A phenylalanine sits among glutamates on a helix of the bacterial GlcG protein, offering an aromatic ring in otherwise polar surroundings. This helix, with a nearby strand and loops, forms the target site for a 63-residue minibinder that lays its β-sheet against it. All structures and outcomes described here are computed predictions, and none has been tested in the laboratory.

Target sequence: MQSSLDLGEDEARLAIDACVAELKARKKTGSVAVADRHGELVGLLRMNGAGLATATIATNKVYTSSRLRQASGDLGRAAAEGGWDVHYHGDARYLGWEGGAPVFYRGDCVGSVAVSGLTGEEDFEIAQIGVTAILNSLD

Starting binder sequence: MILEIYKGYNYLEIYYKNGKKKIFLFIQFKKDKVIAYVNGKRISIEEALEIIKEILEELEKEQ

Predicted starting complex, target first:
Amino acid sequence: MQSSLDLGEDEARLAIDACVAELKARKKTGSVAVADRHGELVGLLRMNGAGLATATIATNKVYTSSRLRQASGDLGRAAAEGGWDVHYHGDARYLGWEGGAPVFYRGDCVGSVAVSGLTGEEDFEIAQIGVTAILNSLD
Amino acid sequence: MILEIYKGYNYLEIYYKNGKKKIFLFIQFKKDKVIAYVNGKRISIEEALEIIKEILEELEKEQ
């Protein structure tokens, strides 16, 4: 039997609220996703006006970031530099686009936050605001 | 006292806790600029450097 910390519904609500507030402040729309340490979806919000694909993309970004314990954009860069394909992992849910951010707590990845709808760099920047909201709520 | 640093391809995350003081510093290095946040708020690079200085000074006192 093994126990571990996972992001739960309270952390997902905090991160989603923080990311949505920033998207609104920039007068933009998108989707925000939160996954647990296993990459399984805990929360998802697609803002009114966001493209339908953004929900799936944000979900796949958190799947990737939690399971690989790294930013989804870092996976994409590693694939590009190494001459291989993200899907060589044998899982269609892996996505190498920027915007997924792992949540590290006490040296462990406890889940991830992602945004989709803007540029990859903006998505990742806003996702980190959600990560901050989670980390500020802990301890 | 907790100090954790996480590095990605073009960013640094610094989590610092000393008692009730919590600092989460996120710095991203883009091609033509550097972006910094502390505790979710955008700050200047000069402010980020001052925060790093404060953390280092506190670590030095603990020795």
């Amino acid at each position: 039997m093994q126990s571990s910390l996972d992001l739960g519904e309270d952390e997902a609500r905090l991160a989603i609220d923080a990311c949505v507030a920033e998207l609104k402040a920039r007068k933009k729309t998108g989707s925000v996703a939160v996954a647990d340490r296993h990459g399984e979806l805990v929360g998802l919000l697609r803002m009114n006006g966001a493209g339908l694909a953004t929900a799936t993309i944000a979900t796949n970004k958190v799947y990737t970031s939690s399971r690989l314990r790294q930013a989804s954009g870092d996976l994409g860069r590693a694939a590009a530099e190494g001459g291989w394909d993200v899907h060589y992992h044998g899982d269609a849910r892996y996505l190498g686009w920027e915007g997924g951010a792992p949540v590290f707590y006490r040296g462990d990845c406890v889940g991830s936050v992602a945004v989709s709808g803007l540029t990859g760099e903006e998505d990742f920047e806003i996702a980190q605001i959600g990560v901050t909201a989670i980390l500020n709520s802990l301890d | 006292m907790i100090l954790e640093i996480y590095k990605g391809y073009n960013y640094l995350e610094i989590y610092y806790k000393n008692g009730k003081k919590k600092i989460f510093l996120f710095i991203q290095f883009k091609k033509d600029k550097v972006i910094a946040y502390v505790n979710g708020k955008r700050i200047s690079i000069e402010e980020a450097l001052e925060i790093i200085k404060e953390i280092l000074e506190e670590l030095e006192k603990e020795q």

Each variant is made from, and compared with, the best design so far, called the template. Substitutions are always in the binder.

The first variant changes tyrosine 6 to phenylalanine and phenylalanine 26 to glutamate, and the pair is expected to hurt. In the template, Tyr6 rests against target Phe104 and hydrogen-bonds to the backbone of target Gly107, while Phe26 lies on target Phe124 and Gln128. The variant cannot be placed reliably on the target. A carboxylate is plausibly a poor replacement for a ring at position 26, but the two substitutions cannot be separated here.

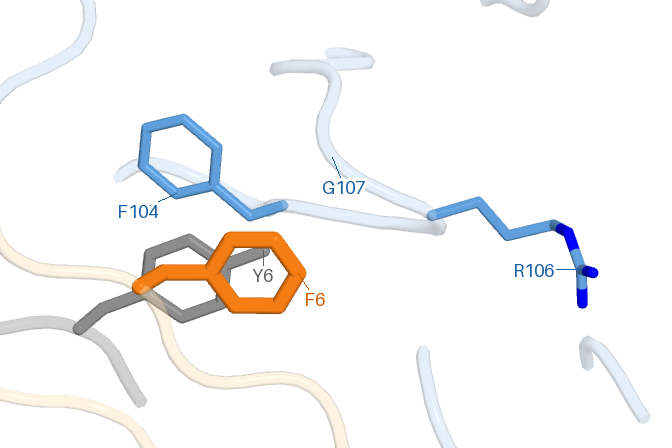
Tyrosine 6 to phenylalanine, with the old side chain in gray, the new one in orange, and target Phe104, Arg106 and Gly107 in blue. In every panel, a dashed line is a polar contact in that particular model; the description keeps to bonds found in a majority of the models.

Changing glutamine 28 to histidine and asparagine 39 to methionine makes binding more likely, by the model. Gln28, on the third strand, only grazes the target helix, whereas His28 packs against target Glu121 and Glu125 and hydrogen-bonds to the latter. Loop residue 39 stays marginal, and binder Tyr37 loses its contact with target Ile129. The histidine, a ring that can also donate a hydrogen bond, is the likelier contributor, though it is not tested alone. Both substitutions enter the template.

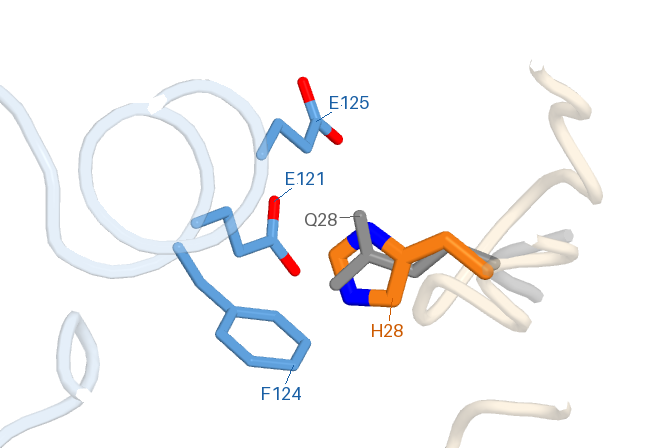
Glutamine 28 to histidine, beside target Glu121, Phe124 and Glu125.

Glycine 8 to glutamate with tyrosine 9 to isoleucine is expected to hurt. In this loop, Tyr9 lies against target Asp74 and Arg77, and its backbone hydrogen-bonds to Asp74. Ile9 keeps no stable contact, while Glu8 reaches target Phe104. The binder shifts, and Tyr6 loses both its contact with Phe104 and its hydrogen bond. Replacing a flexible glycine and adding a β-branched neighbor may distort the loop.

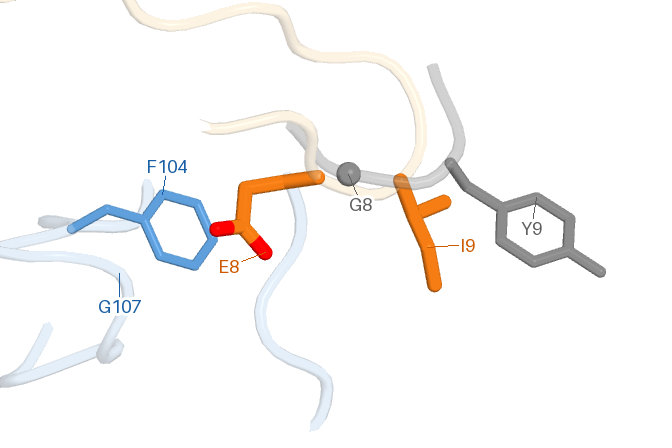
Tyrosine 9 to isoleucine and glycine 8 to glutamate near target Phe104 and Gly107, with the old binder laid onto the new pose.

Next comes glutamate 13 to asparagine, which is expected to help greatly. Either side chain, projecting from the second strand, hydrogen-bonds to target Gln128, and the only new contact is between binder His28 and target Phe124. The contacts hardly account for so large a gain. One inference is that a short, neutral amide costs less to bury than a carboxylate, particularly near an acidic helix. Asn13 is carried forward.

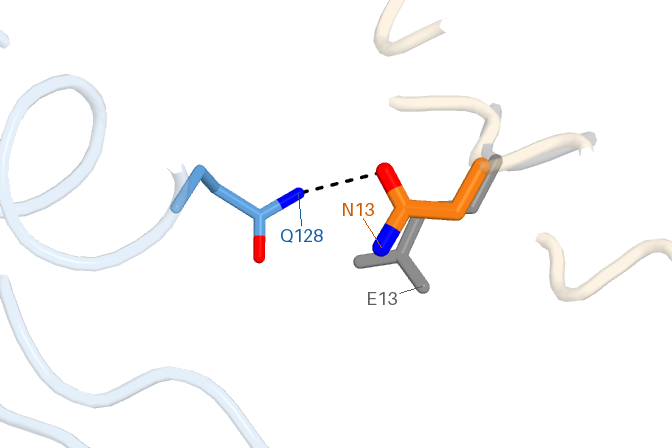
Glutamate 13 to asparagine, opposite target Gln128.

With glycine 8 to tyrosine and isoleucine 35 to arginine, the model finds the binder much less likely to bind. Tyr8 gains contacts with target Pro102 and Phe104. On the fourth strand, Arg35 exchanges the packing of Ile35 against target Glu125 for a salt bridge, but also comes close to target Arg26, and binder His28 leaves target Phe124. Repulsion between the arginines, loss of the glycine, or both may outweigh the new contacts.

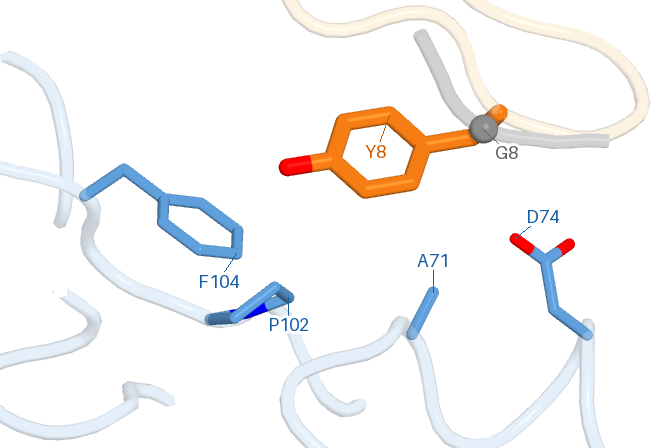
Glycine 8 to tyrosine, among target Ala71, Asp74, Pro102 and Phe104.

Asparagine 10 to valine, paired with phenylalanine 24 to leucine, is expected to hurt badly. In the template, loop residue Asn10 just brushes target Asp74 and Arg77, while Phe24, on the third strand, covers target Thr132, Leu135 and Asn136. No dependable arrangement emerges for the variant, so contacts cannot identify the cause. Asparagine adopts turn conformations that valine resists, which makes loop strain one possibility.

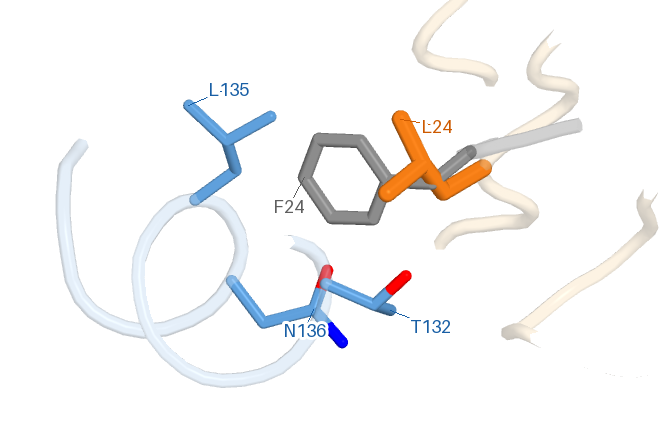
Phenylalanine 24 to leucine, with target Thr132, Leu135 and Asn136.

A variant combining glutamate 4 to glutamine and glycine 8 to tyrosine is less likely to bind, by the model. Both positions gain contacts: Gln4 with target Arg106, and Tyr8 with target Ala71, Pro102 and Phe124. Binder Phe26, however, gives up target Phe124 and Glu125 for Ile129. The added ring may be displacing existing packing, so more contact at the edited position need not improve the whole interface.

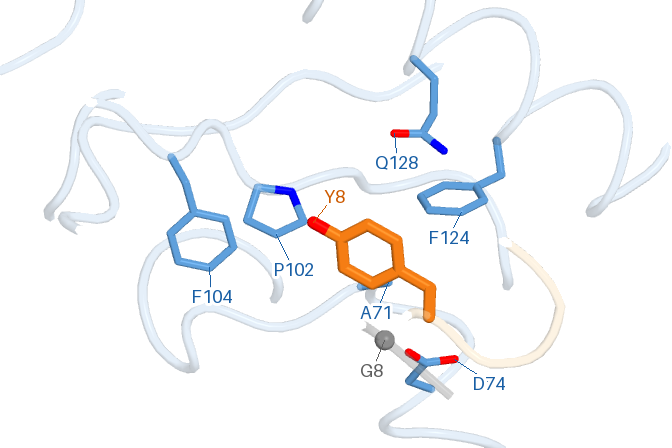
Glycine 8 to tyrosine, with target residues including Ala71, Pro102 and Phe124.

Tyrosine 6 to glutamate leaves predicted binding about the same, and the template is retained. Glu6 still lies against target Phe104 but lacks the hydrogen bond to the backbone of target Gly107. Neither that bond nor an aromatic ring appears essential at this first-strand position.

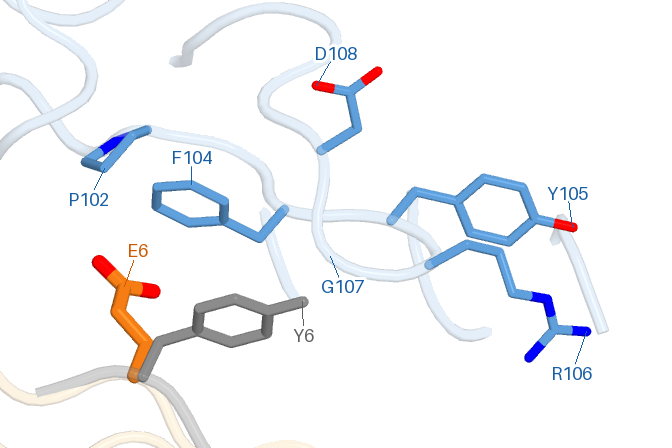
Tyrosine 6 to glutamate, beside target Phe104, Gly107 and their neighbors.

Glutamate 4 to aspartate with tyrosine 9 to leucine is expected to make little difference. Asp4 packs against target Tyr105 and Arg106 and hydrogen-bonds to the target backbone at Arg106 and Gly107. Leu9, unlike the earlier isoleucine, keeps the backbone hydrogen bond to target Asp74. Elsewhere, binder His28 loses its packing with target Glu121 and Phe124, and binder Lys30 its salt bridge to Glu121. Gains and losses seem to cancel, and neither substitution is kept.

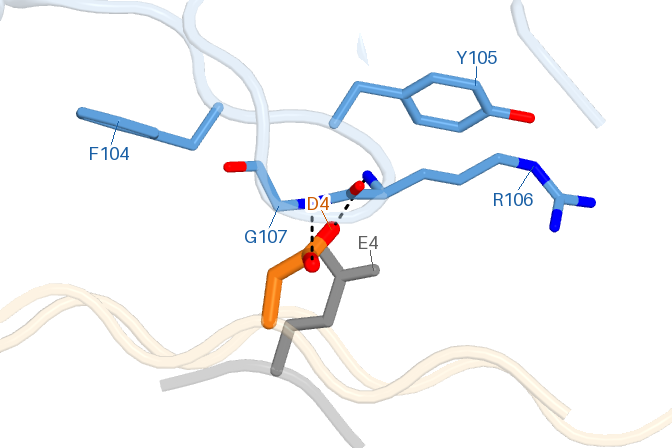
Glutamate 4 to aspartate, along target Phe104 through Gly107.

Substituting asparagine 10 to lysine and phenylalanine 24 to valine makes binding far less likely in the model. Lys10 finds no lasting partner, and Val24 reaches target Thr132 and Leu135 but not Asn136. Although new hydrogen bonds form near that end of the helix, those from binder Tyr9 to target Asp74 and from binder His28 to target Glu125 disappear. A disturbed loop and an undersized side chain at position 24 are both plausible causes.

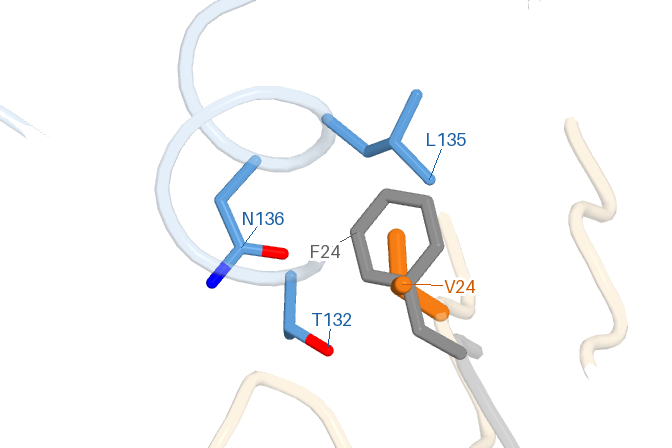
Phenylalanine 24 to valine, with target Thr132, Leu135 and Asn136.

Glutamate 4 to tryptophan together with tyrosine 15 to alanine is expected to hurt considerably. Both original residues make only glancing contact in the template. Trp4 settles on target Leu135, Ala15 has no persistent partner, and binder Lys17 stops packing against target Asp139. These modest changes do not explain the size of the loss, though alanine's low strand propensity could weaken the sheet.

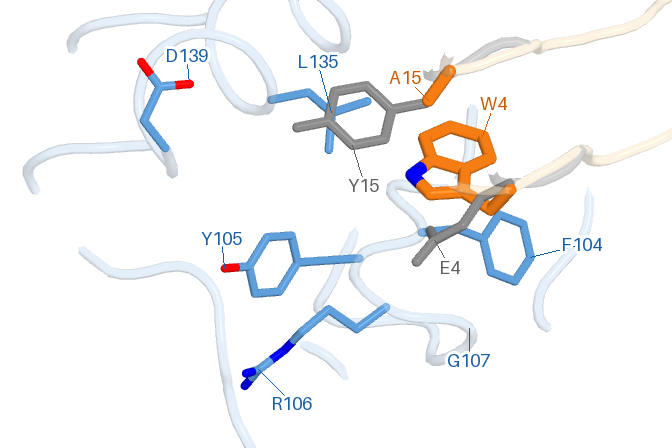
Glutamate 4 to tryptophan and tyrosine 15 to alanine, with target residues including Arg106, Leu135 and Asp139.

The next variant carries tyrosine 11 to lysine and histidine 28 to leucine, and the model rates it less likely to bind. Lys11 preserves contact with target Phe124 and forms salt bridges with target Asp74 and Glu98, but sits near the like charge of target Arg77. Leu28 touches only target Glu125 and cannot hydrogen-bond to it. The new salt bridges apparently fail to repay the repulsion and the loss of two rings.

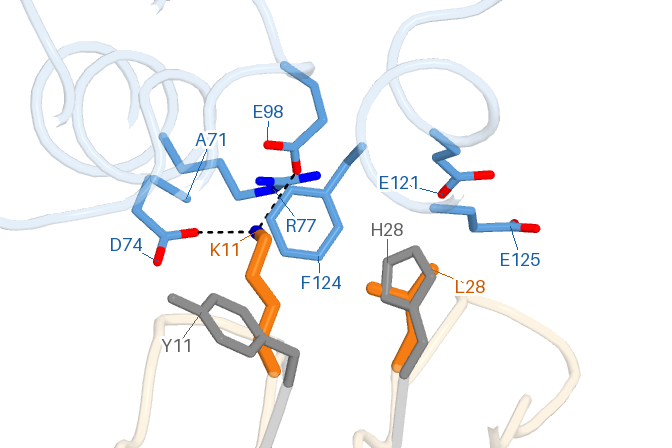
Tyrosine 11 to lysine and histidine 28 to leucine, with target residues including Asp74, Arg77, Glu98, Phe124 and Glu125.

Phenylalanine 24 to threonine with isoleucine 35 to arginine is expected to hurt. Thr24 touches target Thr132 and hydrogen-bonds to target Asn136, but abandons the nonpolar Leu135. Arg35 again pairs with target Glu125 while approaching target Arg26, which loses its hydrogen bond with binder Tyr37. Either substitution could be responsible, one through lost hydrophobic packing and the other through repulsion.

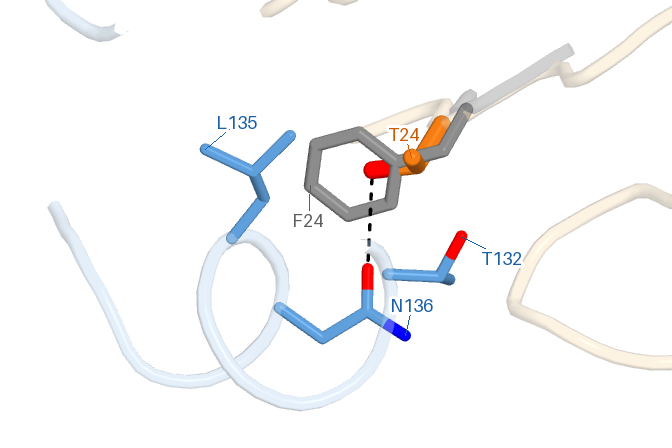
Phenylalanine 24 to threonine, with target Thr132, Leu135 and Asn136.

Histidine 28 to tyrosine, combined with valine 34 to threonine, is expected to help. Tyr28 retains the packing against target Glu121, Phe124 and Glu125, and its hydrogen bond goes to target Glu98 in place of Glu125. Glu121 gains a hydrogen bond from the backbone of binder Lys31 and loses its salt bridge with Lys30. Residue 34 makes no sustained contact in either form, so the longer reach of tyrosine is the probable, though unproven, explanation. The template takes both substitutions.

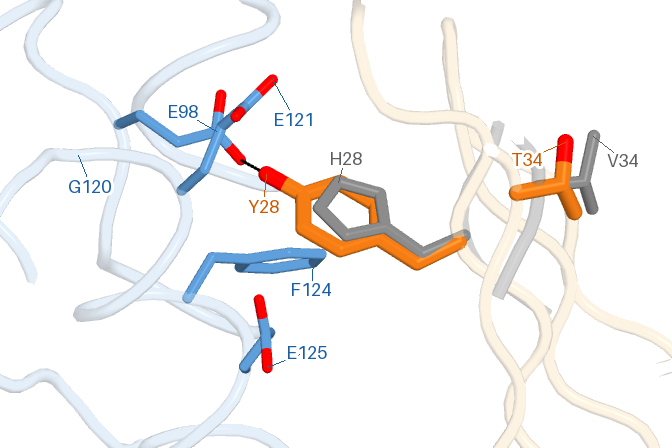
Histidine 28 to tyrosine and valine 34 to threonine, with target Glu98, Gly120, Glu121, Phe124 and Glu125.

Phenylalanine 24 to leucine, now on its own, leaves the design about as likely to bind, by the model. Leu24 covers the same target residues, Thr132, Leu135 and Asn136, so a sizable aliphatic group seems sufficient. This points to Val10 as the trouble in the earlier pairing, although the template has since changed. Phe24 stays.

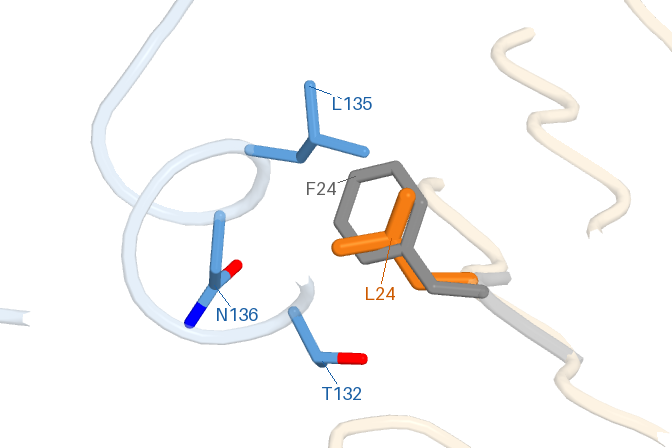
Phenylalanine 24 to leucine, beside target Thr132, Leu135 and Asn136.

Tyrosine 6 to glutamate with tyrosine 15 to leucine is expected neither to help nor to hurt, and is not adopted. Glu6 again keeps target Phe104 while losing the hydrogen bond, and Leu15 gives up the contact Tyr15 makes with target Leu135. Both lost interactions appear peripheral.

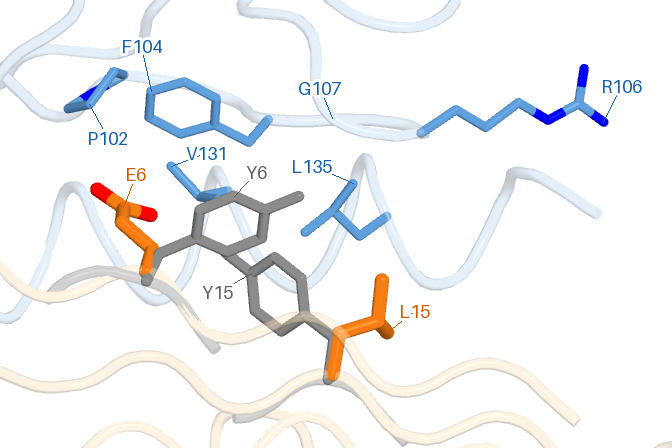
Tyrosine 6 to glutamate and tyrosine 15 to leucine, with target residues including Phe104, Gly107 and Leu135.

When tyrosine 6 to glutamate accompanies glutamate 46 to lysine, predicted binding is essentially unchanged, and the template stands. Glu6 behaves as before, and position 46, on the binder's helix, engages the target with neither charge. New contacts from binder Tyr9 to target Glu81 and from binder Met39 to target Asn136 bring no evident benefit.

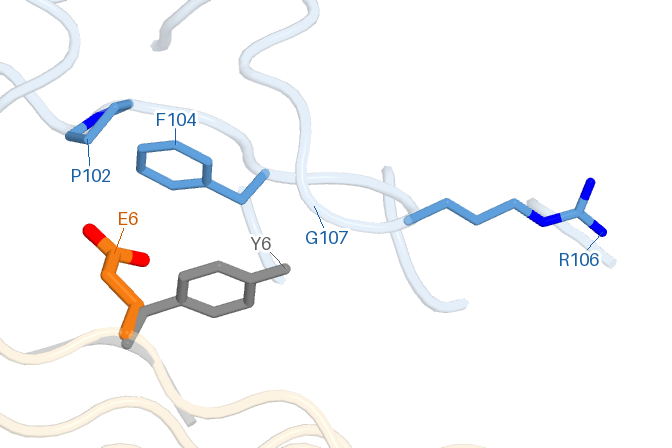
Tyrosine 6 to glutamate, near target Pro102, Phe104, Arg106 and Gly107.

Phenylalanine 24 to valine plus phenylalanine 26 to aspartate is expected to hurt severely. Val24 again falls short of target Asn136, while Asp26 loses target Phe124 and scarcely reaches Gln128. The hydrogen bonds from binder Asn13 and Tyr6 also vanish. Shrinking two neighbors on the sheet face, and charging one, probably hollows out the nonpolar center of the interface.

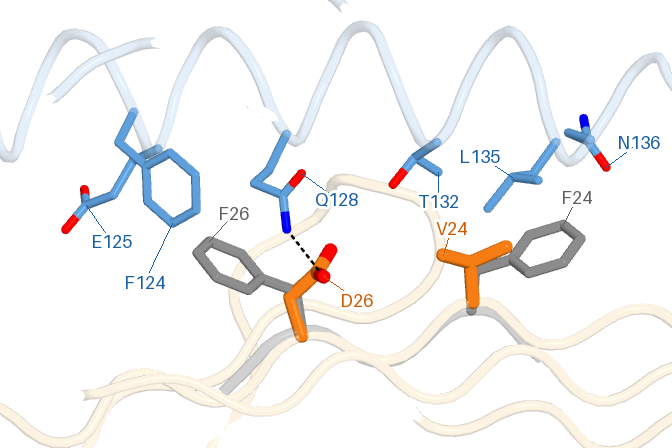
Phenylalanine 24 to valine and phenylalanine 26 to aspartate, with target residues including Phe124, Gln128, Thr132 and Asn136.

Glutamate 4 to lysine with asparagine 13 to alanine gives a design much less likely to bind, by the model. In the template, Glu4 lies against target Arg106 and Asn13 hydrogen-bonds to target Gln128. The variant has no trustworthy placement, so the explanation rests on chemistry: lysine may repel the arginine, and alanine's side chain cannot form the hydrogen bond.

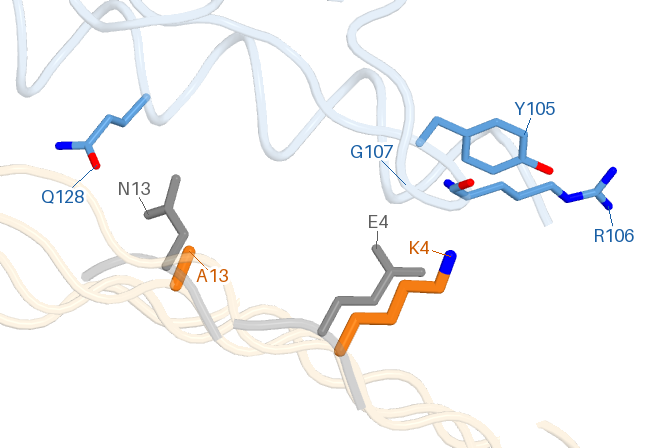
Glutamate 4 to lysine and asparagine 13 to alanine, with target Tyr105, Arg106, Gly107 and Gln128.

The best design overall carries glutamate 13 to asparagine, glutamine 28 to tyrosine, valine 34 to threonine and asparagine 39 to methionine. Its interface is predicted with confidence, and by the model it is far more likely to bind than the starting design.

Final binder sequence: MILEIYKGYNYLNIYYKNGKKKIFLFIYFKKDKTIAYVMGKRISIEEALEIIKEILEELEKEQ

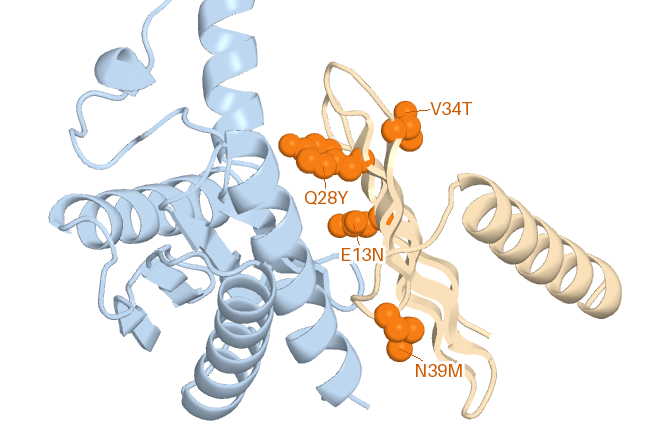
The final complex, with the target in pale blue, the binder in pale orange, and side chains that differ from the start as orange spheres.

Against this target, the predictions favor a sheet that covers the helix with large, uncharged side chains. They favor a ring at binder position 26 against target Phe124 and Gln128, and phenylalanine or leucine at 24 over target Thr132, Leu135 and Asn136. Position 28 suits a ring that donates a hydrogen bond among the target's glutamates, with tyrosine in the best design. The clearest preference, shown by a single substitution, is for neutral asparagine over glutamate at 13, facing target Gln128. Binder Tyr11, Ile35 and Tyr37 complete the packing, while positions 6 and 15 tolerate some change.

The cautions come from paired substitutions and are less certain. The predictions disfavor acids at binder position 26, small β-branched residues at 24, alanine at 13 or 15, and replacement of loop residues Gly8 and Asn10. They also disfavor positive charges at 4, 11 or 35, each of which lies near a target arginine, even where a salt bridge is available.